# Editing an antibody against a Serratia DUF1801 protein

A cysteine just past the end of a helix marked this site on a DUF1801 domain-containing protein from Serratia. It shared the surface with polar and hydrophobic side chains from several helices and loops.

Target sequence: MVQQVRRIAAACGNGVTESVKYGGIMFAHSQFFCGVFAYRHHVTVEFGHGYRLADSHNQLEGSGQYRRHIKLHSPAEVKSKHLADYIQQAYALTTG

Starting antibody Fv: VH: EVKLVESGGDLVKPGGSLKLSCAASGFTFSNSIMSWVRQTPDKRLEWVATILPIFGSTYYPDSVKGRFTISRDNAKNTLYLQIDSLKSEDTAIYFCARVGYGVPLDYWGQGTSVTVSS VL: DIVMTQSPATLSVTPGDRVSLSCRASQTVNLNLHWYQQKSHESPRLLIKFASELASGIPSRFSGSGSGSDFTLSINSVEPEDVGVYYCQNTRGGPYTFGGGTKLEIK

In silico complex, binder last:
Amino acid sequence: MVQQVRRIAAACGNGVTESVKYGGIMFAHSQFFCGVFAYRHHVTVEFGHGYRLADSHNQLEGSGQYRRHIKLHSPAEVKSKHLADYIQQAYALTTG
Amino acid sequence: EVKLVESGGDLVKPGGSLKLSCAASGFTFSNSIMSWVRQTPDKRLEWVATILPIFGSTYYPDSVKGRFTISRDNAKNTLYLQIDSLKSEDTAIYFCARVGYGVPLDYWGQGTSVTVSS
Amino acid sequence: DIVMTQSPATLSVTPGDRVSLSCRASQTVNLNLHWYQQKSHESPRLLIKFASELASGIPSRFSGSGSGSDFTLSINSVEPEDVGVYYCQNTRGGPYTFGGGTKLEIK
Repeated sequence: MVQQVRRIAAACGNGVTESVKYGGIMFAHSQFFCGVFAYRHHVTVEFGHGYRLADSHNQLEGSGQYRRHIKLHSPAEVKSKHLADYIQQAYALTTG
Repeated sequence: EVKLVESGGDLVKPGGSLKLSCAASGFTFSNSIMSWVRQTPDKRLEWVATILPIFGSTYYPDSVKGRFTISRDNAKNTLYLQIDSLKSEDTAIYFCARVGYGVPLDYWGQGTSVTVSS
Repeated sequence: DIVMTQSPATLSVTPGDRVSLSCRASQTVNLNLHWYQQKSHESPRLLIKFASELASGIPSRFSGSGSGSDFTLSINSVEPEDVGVYYCQNTRGGPYTFGGGTKLEIK
């Protein structure tokens, strides 16, 4: 699952960088746009400005004002939860 | 400066087809989310299509799904809307718009007029 | 679908008046509510994003408030150039529905 998330984030553009921070992998293009965090039974993809993303598939979770996340329990959920669409939107927020 | 110029609007008969174009300049088109929004004669606005830039995912409301196809040519900085099986309710001015910071439409073209009449 | 209801349909005012335009959503849209202005013979332009954030180049007399399902666009001192139609838009999820508009007129 983590490797699938890394591939999606990297495909957004040549300027995408990775860094290991906060116990996970953070993806940036000028600014961080998402992170991926592995846990015992799932992987979480976090969006610091998740409230700005369109949630057409109702996959965004989170009770805070700004942050949203998507939990992945299997590799198949990367596609079934439309993760690539959410990551593209988050990336687009950084390109201005 | 951001510039969006629509073209291809015409008078067509019900059941016909039309392809709209939008020439974009003044921003990095290949990284931008793009939308089509129409304004009907009663001045109501209706979102009709969105295309994401990297993987090409497309979104439509049920009212046009299956009849409208949004596409893009990043090499030509051009957005398209193919509109098939046209109905009288598709009569509108069609605007090309850029999805800005987040999801609001921060730049709009001047629009192109489509009239569906028998 | 989330239905966006704007009121009043038409608002006639005198320059210098403070005005408020209402937008109500049939379901919560959180902060995913935007306001547009359309002047006669022009395309819409973005005024307010995410309920309260002023768009680039928009005069400070415009402001937005609200969250969830009840939103307000305010103009603290109307100017003659503010004549036009004002639309709200939901972008929480598709379809990205617009309100029916409020026409602002000067007496």

Every structure here was computed rather than measured, and each effect on binding was a judgment drawn from the modelled interface. Numbering runs sequentially along each chain. Antibody residues are labelled heavy-chain or light-chain, and unlabelled residues belong to the target. Each step edited the best design so far, called the reference.

## 1. Heavy-chain Y101W, light-chain F50W

The thing to know about Y101W with F50W is that it greatly weakened the predicted interaction. Heavy-chain Tyr101 had grazed Arg52 and Leu93, while light-chain Phe50 lay against Tyr51 and Arg52. The variant could not be placed reliably, so crowding by the larger rings was only a possibility.

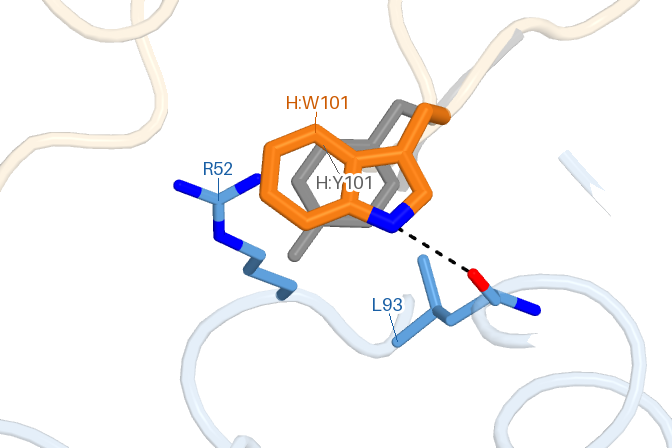
Heavy-chain Y101W near Arg52 and Leu93, with the old side chain gray, the new one orange and target residues blue. Dashes in these pictures mark polar contacts in a single prediction; only those that persist from model to model count as bonds in the text.

## 2. Heavy-chain Y59T, light-chain F50W

According to the model, Y59T with F50W sharply decreased binding. Heavy-chain Tyr59 had hydrogen-bonded to His57 and Asp85, a reach threonine probably lacked. No dependable pose emerged, and light-chain F50W could also have been responsible.

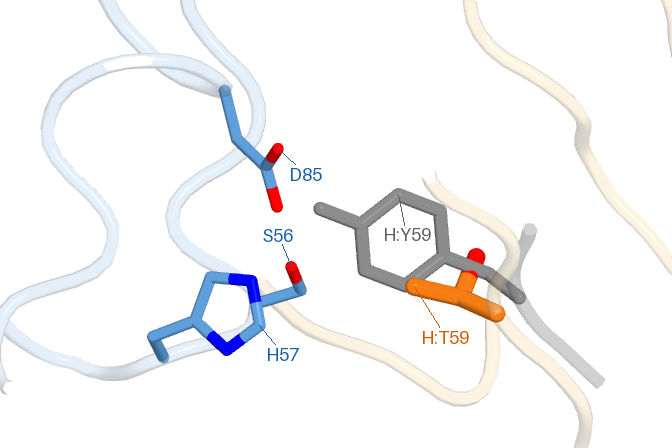
Heavy-chain Y59T with Ser56, His57 and Asp85.

## 3. Heavy-chain G102V, light-chain L31N

For G102V with L31N, predicted affinity was far lower than the reference's. Heavy-chain Gly102 had brushed Arg52 and Leu93, and light-chain Leu31 had rested on Tyr51. The new arrangement was uncertain, but valine may have restricted the loop while asparagine gave up a hydrophobic contact.

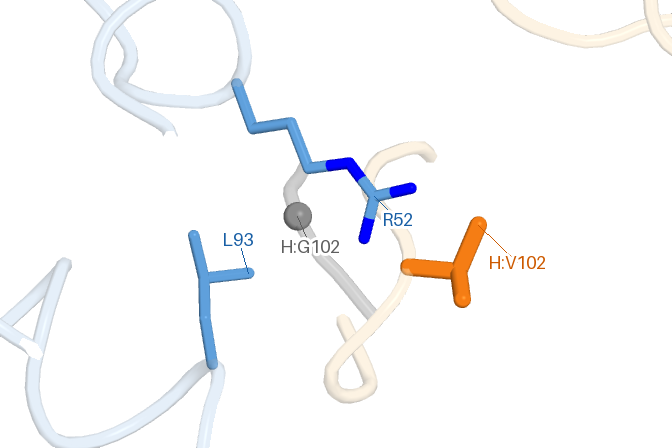
Heavy-chain G102V beside Arg52 and Leu93.

## 4. Heavy-chain V103M, light-chain E53D

The V103M and E53D edits greatly reduced computed affinity. Heavy-chain Val103 had touched Ala54, and light-chain Glu53 had formed a salt bridge with Arg52. Aspartate kept the charge with less reach, and methionine needed more room, though no reliable pose confirmed either explanation.

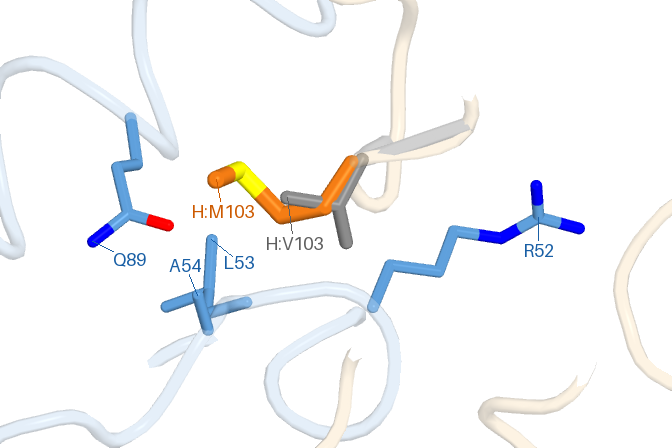
Heavy-chain V103M laid onto the reference pose, with Arg52, Leu53, Ala54 and Gln89.

## 5. Heavy-chain I54T, light-chain F50T

Consider I54T with F50T, which made predicted binding much worse. Heavy-chain Ile54 had nestled against Cys12 and Gln88, and light-chain Phe50 against Tyr51 and Arg52. Threonine offered less nonpolar surface at both patches, perhaps explaining why the antibody found no convincing position.

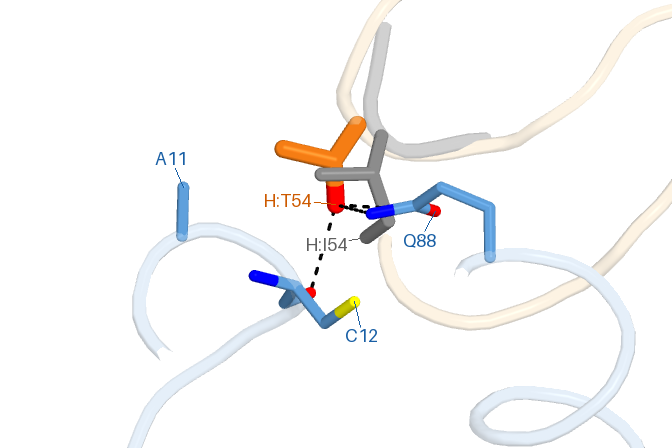
Heavy-chain I54T with Ala11, Cys12 and Gln88.

## 6. Heavy-chain G102K, light-chain N30F

Together, G102K and N30F severely weakened the modelled interaction. Heavy-chain Gly102 had made only glancing contacts, as had light-chain Asn30 with Arg68. A lysine near Arg52 might have met charge repulsion, but the geometry remained unresolved.

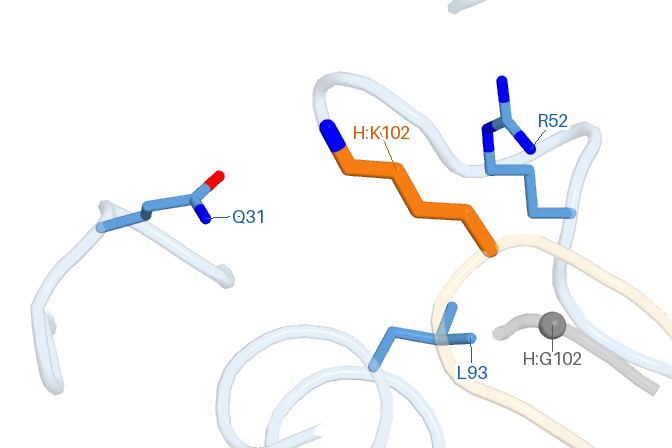
Heavy-chain G102K with Gln31, Arg52 and Leu93.

## 7. Heavy-chain V103A, light-chain N32S

In the model, V103A with N32S decreased binding substantially. Heavy-chain Val103 had met Ala54, while light-chain Asn32 had skimmed Tyr51 and Leu53. Shortening both may have left gaps, although the resulting pose was too uncertain to tell.

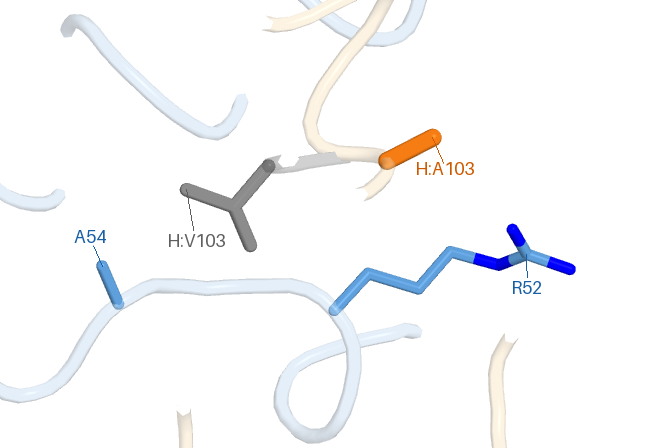
Heavy-chain V103A beside Arg52 and Ala54.

## 8. Heavy-chain I33H

With I33H alone, expected affinity fell far below the reference's. Heavy-chain Ile33 had pressed against Gln89 and Ala92. The variant lacked a trustworthy pose, but this isolated edit suggested that a polar ring suited that helix face less well than an aliphatic side chain.

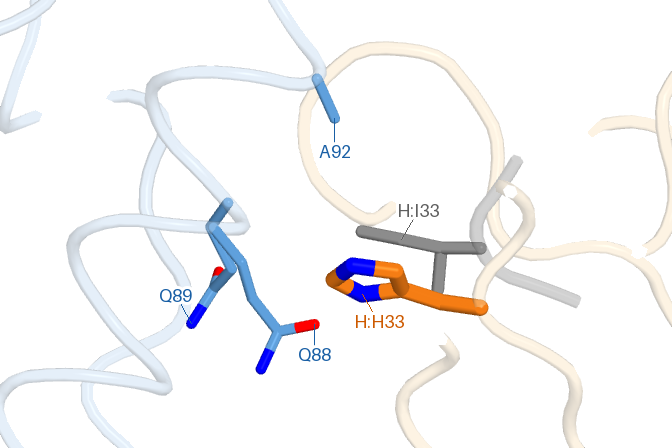
Heavy-chain I33H with Gln88, Gln89 and Ala92.

## 9. Light-chain N32Y

The N32Y edit reduced predicted affinity. Where light-chain Asn32 had hardly reached Tyr51 and Leu53, tyrosine hydrogen-bonded to the backbone of both. However, light-chain Arg92 lost its backbone hydrogen bond with Asp55, and light-chain Tyr96 lost its packing against Ala54. The new bonds apparently did not repay those losses, a reason to inspect the whole interface after any edit.

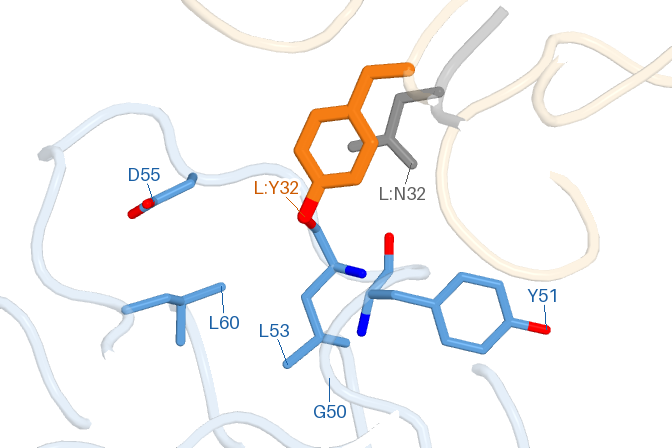
Light-chain N32Y with Gly50, Tyr51, Leu53, Asp55 and Leu60.

## 10. Heavy-chain S57N, light-chain N32H

Consider S57N with N32H, which badly worsened computed binding. Heavy-chain Ser57 had hydrogen-bonded to Asp85, and light-chain Asn32 had lightly touched Tyr51 and Leu53. Both replacements were polar but larger, and without a settled pose the contacts could not explain the loss.

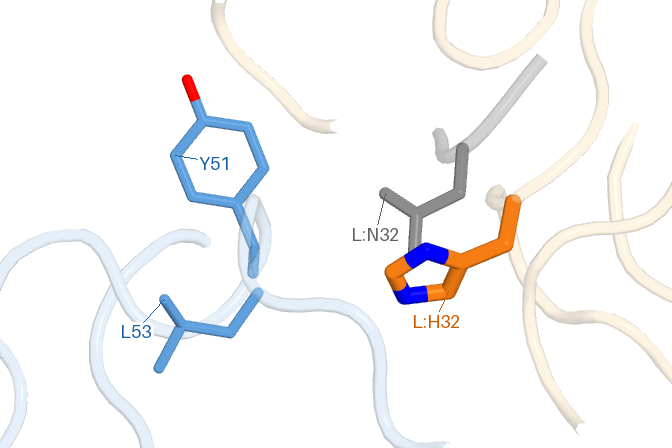
Light-chain N32H beside Tyr51 and Leu53.

## 11. Heavy-chain F55V and Y101D

The point about F55V with Y101D is that it greatly weakened the predicted interaction. Heavy-chain Phe55 had spanned Ile8, Ala11, Ala84 and Gln88, which valine probably could not do. Aspartate meanwhile put a charge where heavy-chain Tyr101 had grazed Arg52 and Leu93. The variant's placement was unreliable.

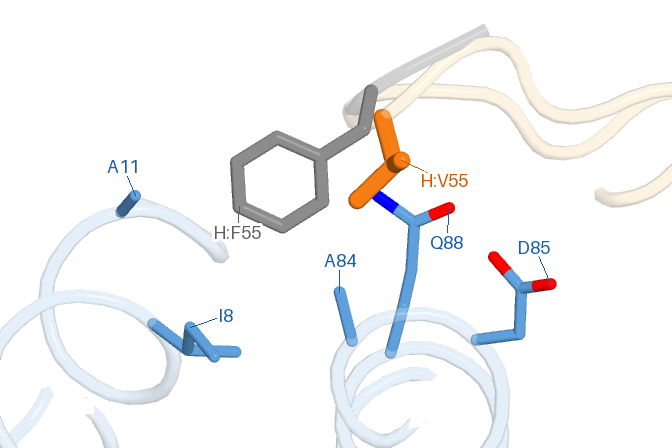
Heavy-chain F55V with Ile8, Ala11, Ala84, Asp85 and Gln88.

## 12. Light-chain G93T

According to the model, G93T increased binding, and the variant became the reference. Light-chain Gly93 had brushed Asp55 and Ser56, yet threonine made no lasting target contact. Instead, the pose shifted. Heavy-chain Asn31 gained packing against Cys12 and a hydrogen bond to its backbone, and heavy-chain Pro53 met Gln88.

In exchange, heavy-chain Ile33 lost its packing with Gln89 and Ala92, and heavy-chain Phe55 with Ala11. The benefit therefore seemed indirect, perhaps arising because threonine restricted the shape of CDR-L3.

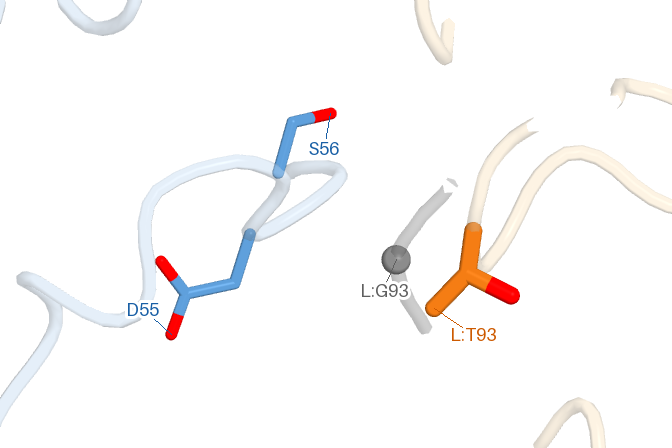
Light-chain G93T near Asp55 and Ser56.

## 13. Heavy-chain L52I and P53K

For L52I with P53K, predicted affinity was far lower than the new reference's. Heavy-chain Leu52 had lain against Asp85 and Gln88, and heavy-chain Pro53 against Gln88. Moving a side-chain branch while exchanging proline for a flexible, charged residue may have disturbed CDR-H2, but no clear pose emerged.

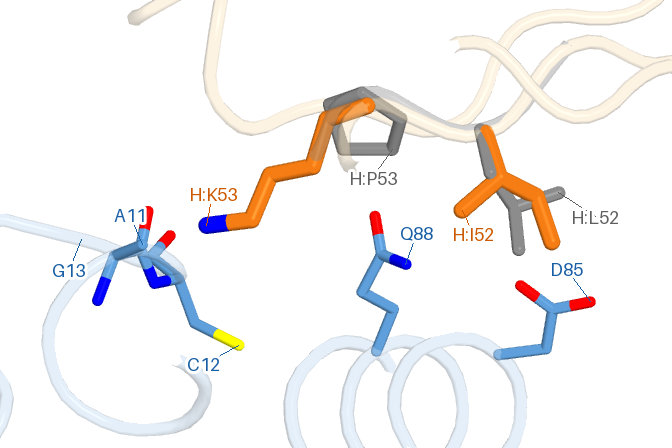
Heavy-chain L52I and P53K laid onto the reference pose, with Cys12, Asp85 and Gln88.

## 14. Heavy-chain N31S and Y101L

The N31S and Y101L edits enhanced computed affinity, and both joined the reference. Heavy-chain Ser31 gave up asparagine's hydrogen bond and packing with Cys12, only skimming Cys12, Gly13 and Tyr91. In the shifted pose, heavy-chain Tyr101 had hydrogen-bonded to His57 and leaned on Asp85 and Gln89. Leucine kept only the Gln89 contact.

Elsewhere, Gln89 lost its packing with heavy-chain Val103 but gained contact with heavy-chain Ile33 and a hydrogen bond with the backbone of heavy-chain Gly102. Light-chain Tyr96 settled against Ala54. Smaller side chains may have let their neighbours fit better, though neither edit was tested alone.

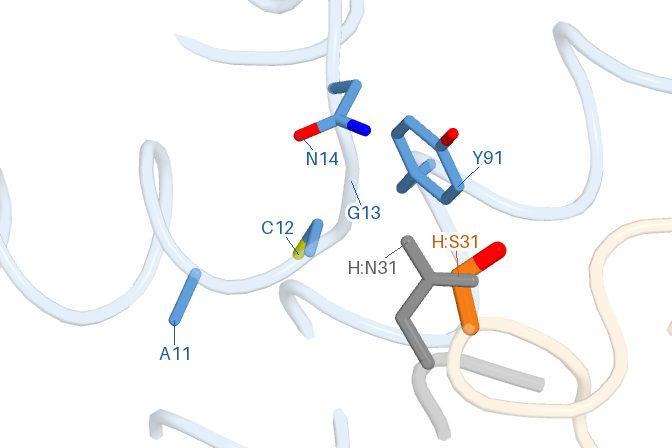
Heavy-chain N31S with Ala11, Cys12, Gly13, Asn14 and Tyr91.

## 15. Heavy-chain P53Y, light-chain R92Y

Consider P53Y with R92Y, a pair that improved predicted binding and was carried forward. Heavy-chain Pro53 had simply rested on Gln88. Tyrosine there packed against Cys12 and Gln88, hydrogen-bonded to the Cys12 backbone, and used its own backbone to bond with Gln88. Heavy-chain Ile54 also reached Ile8, and heavy-chain Val103 regained Gln89.

Light-chain Arg92 had grazed Ala54 and Asp55, and its replacement held no consistent contact. The contacts pointed toward the heavy-chain edit, but the pairing left the credit unassigned.

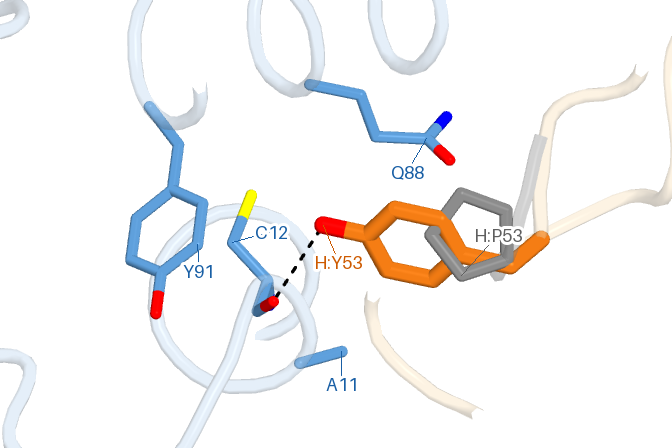
Heavy-chain P53Y with Ala11, Cys12, Gln88 and Tyr91.

## 16. Heavy-chain G102F

The thing to know about G102F is that it severely weakened the modelled interaction. Phenylalanine packed against Ala54 and Gln89, but glycine's backbone hydrogen bond to Gln89 disappeared. Heavy-chain Ile33 also lost Gln89, and heavy-chain Val103 lost Ala92. The position seemed to need glycine's small size or flexibility, consistent with the earlier valine and lysine variants.

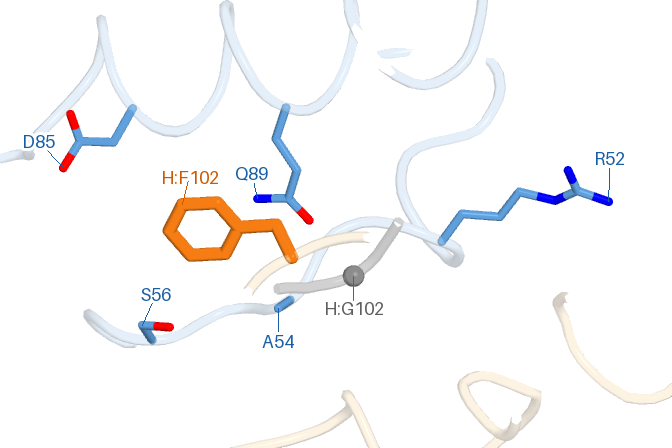
Heavy-chain G102F with Arg52, Ala54, Ser56, Asp85 and Gln89.

## 17. Heavy-chain L101K

According to the model, L101K sharply decreased binding. Heavy-chain Leu101 had rested against Gln89, whereas the lysine variant could not be positioned with confidence. The cost of partly burying a charge was one plausible reason.

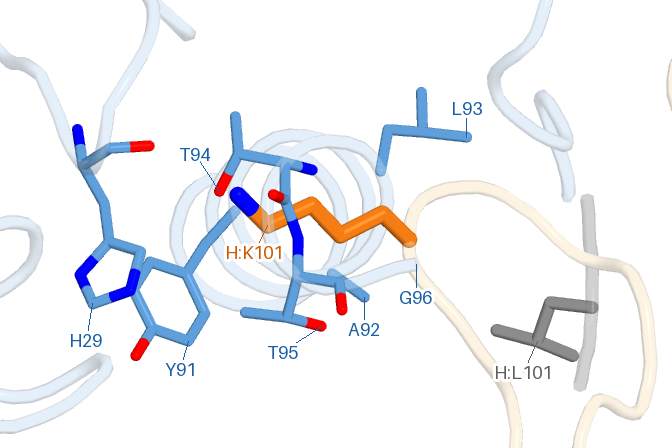
Heavy-chain L101K laid onto the reference pose, with His29 and Tyr91 through Gly96.

## The best design

The reference from step 15 was the best overall, with far better predicted binding than the start and a confidently modelled interface. It carried heavy-chain N31S, P53Y and Y101L, plus light-chain R92Y and G93T.

Final sequence: VH: EVKLVESGGDLVKPGGSLKLSCAASGFTFSSSIMSWVRQTPDKRLEWVATILYIFGSTYYPDSVKGRFTISRDNAKNTLYLQIDSLKSEDTAIYFCARVGLGVPLDYWGQGTSVTVSS VL: DIVMTQSPATLSVTPGDRVSLSCRASQTVNLNLHWYQQKSHESPRLLIKFASELASGIPSRFSGSGSGSDFTLSINSVEPEDVGVYYCQNTYTGPYTFGGGTKLEIK

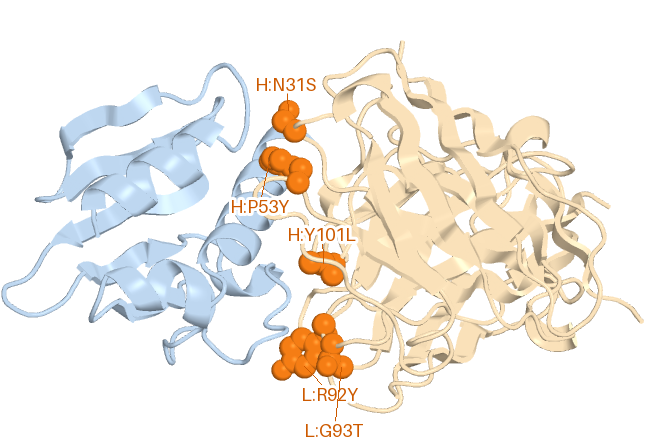
The final complex, with the target pale blue, the antibody pale orange and side chains changed from the start as orange spheres.

## What this target wants

The predictions favored hydrophobic and aromatic side chains at heavy-chain positions 52 to 55, covering Ile8, Ala11, Cys12, Ala84 and Gln88, with backbone hydrogen bonds to Gln88. They also favored hydroxyls at heavy-chain Ser57 and Tyr59 facing Asp85. Around Gln89, the preferred arrangement was aliphatic side chains at heavy-chain positions 33, 101 and 103, with glycine at 102.

On the light chain, the favored design kept leucine at 31 and asparagine at 32 against Tyr51, phenylalanine at 50 and glutamate at 53 against Arg52, and tyrosine at 96 against Ala54. Light-chain Thr93 appeared to help indirectly.

Single edits argued against histidine at heavy-chain 33, lysine at heavy-chain 101, phenylalanine at heavy-chain 102 and tyrosine at light-chain 32. Warnings from paired edits, such as against shrinking the contacting aromatic residues, were less certain. Overall, the predictions favored a good fit across neighbouring loops over extra contacts at any one position.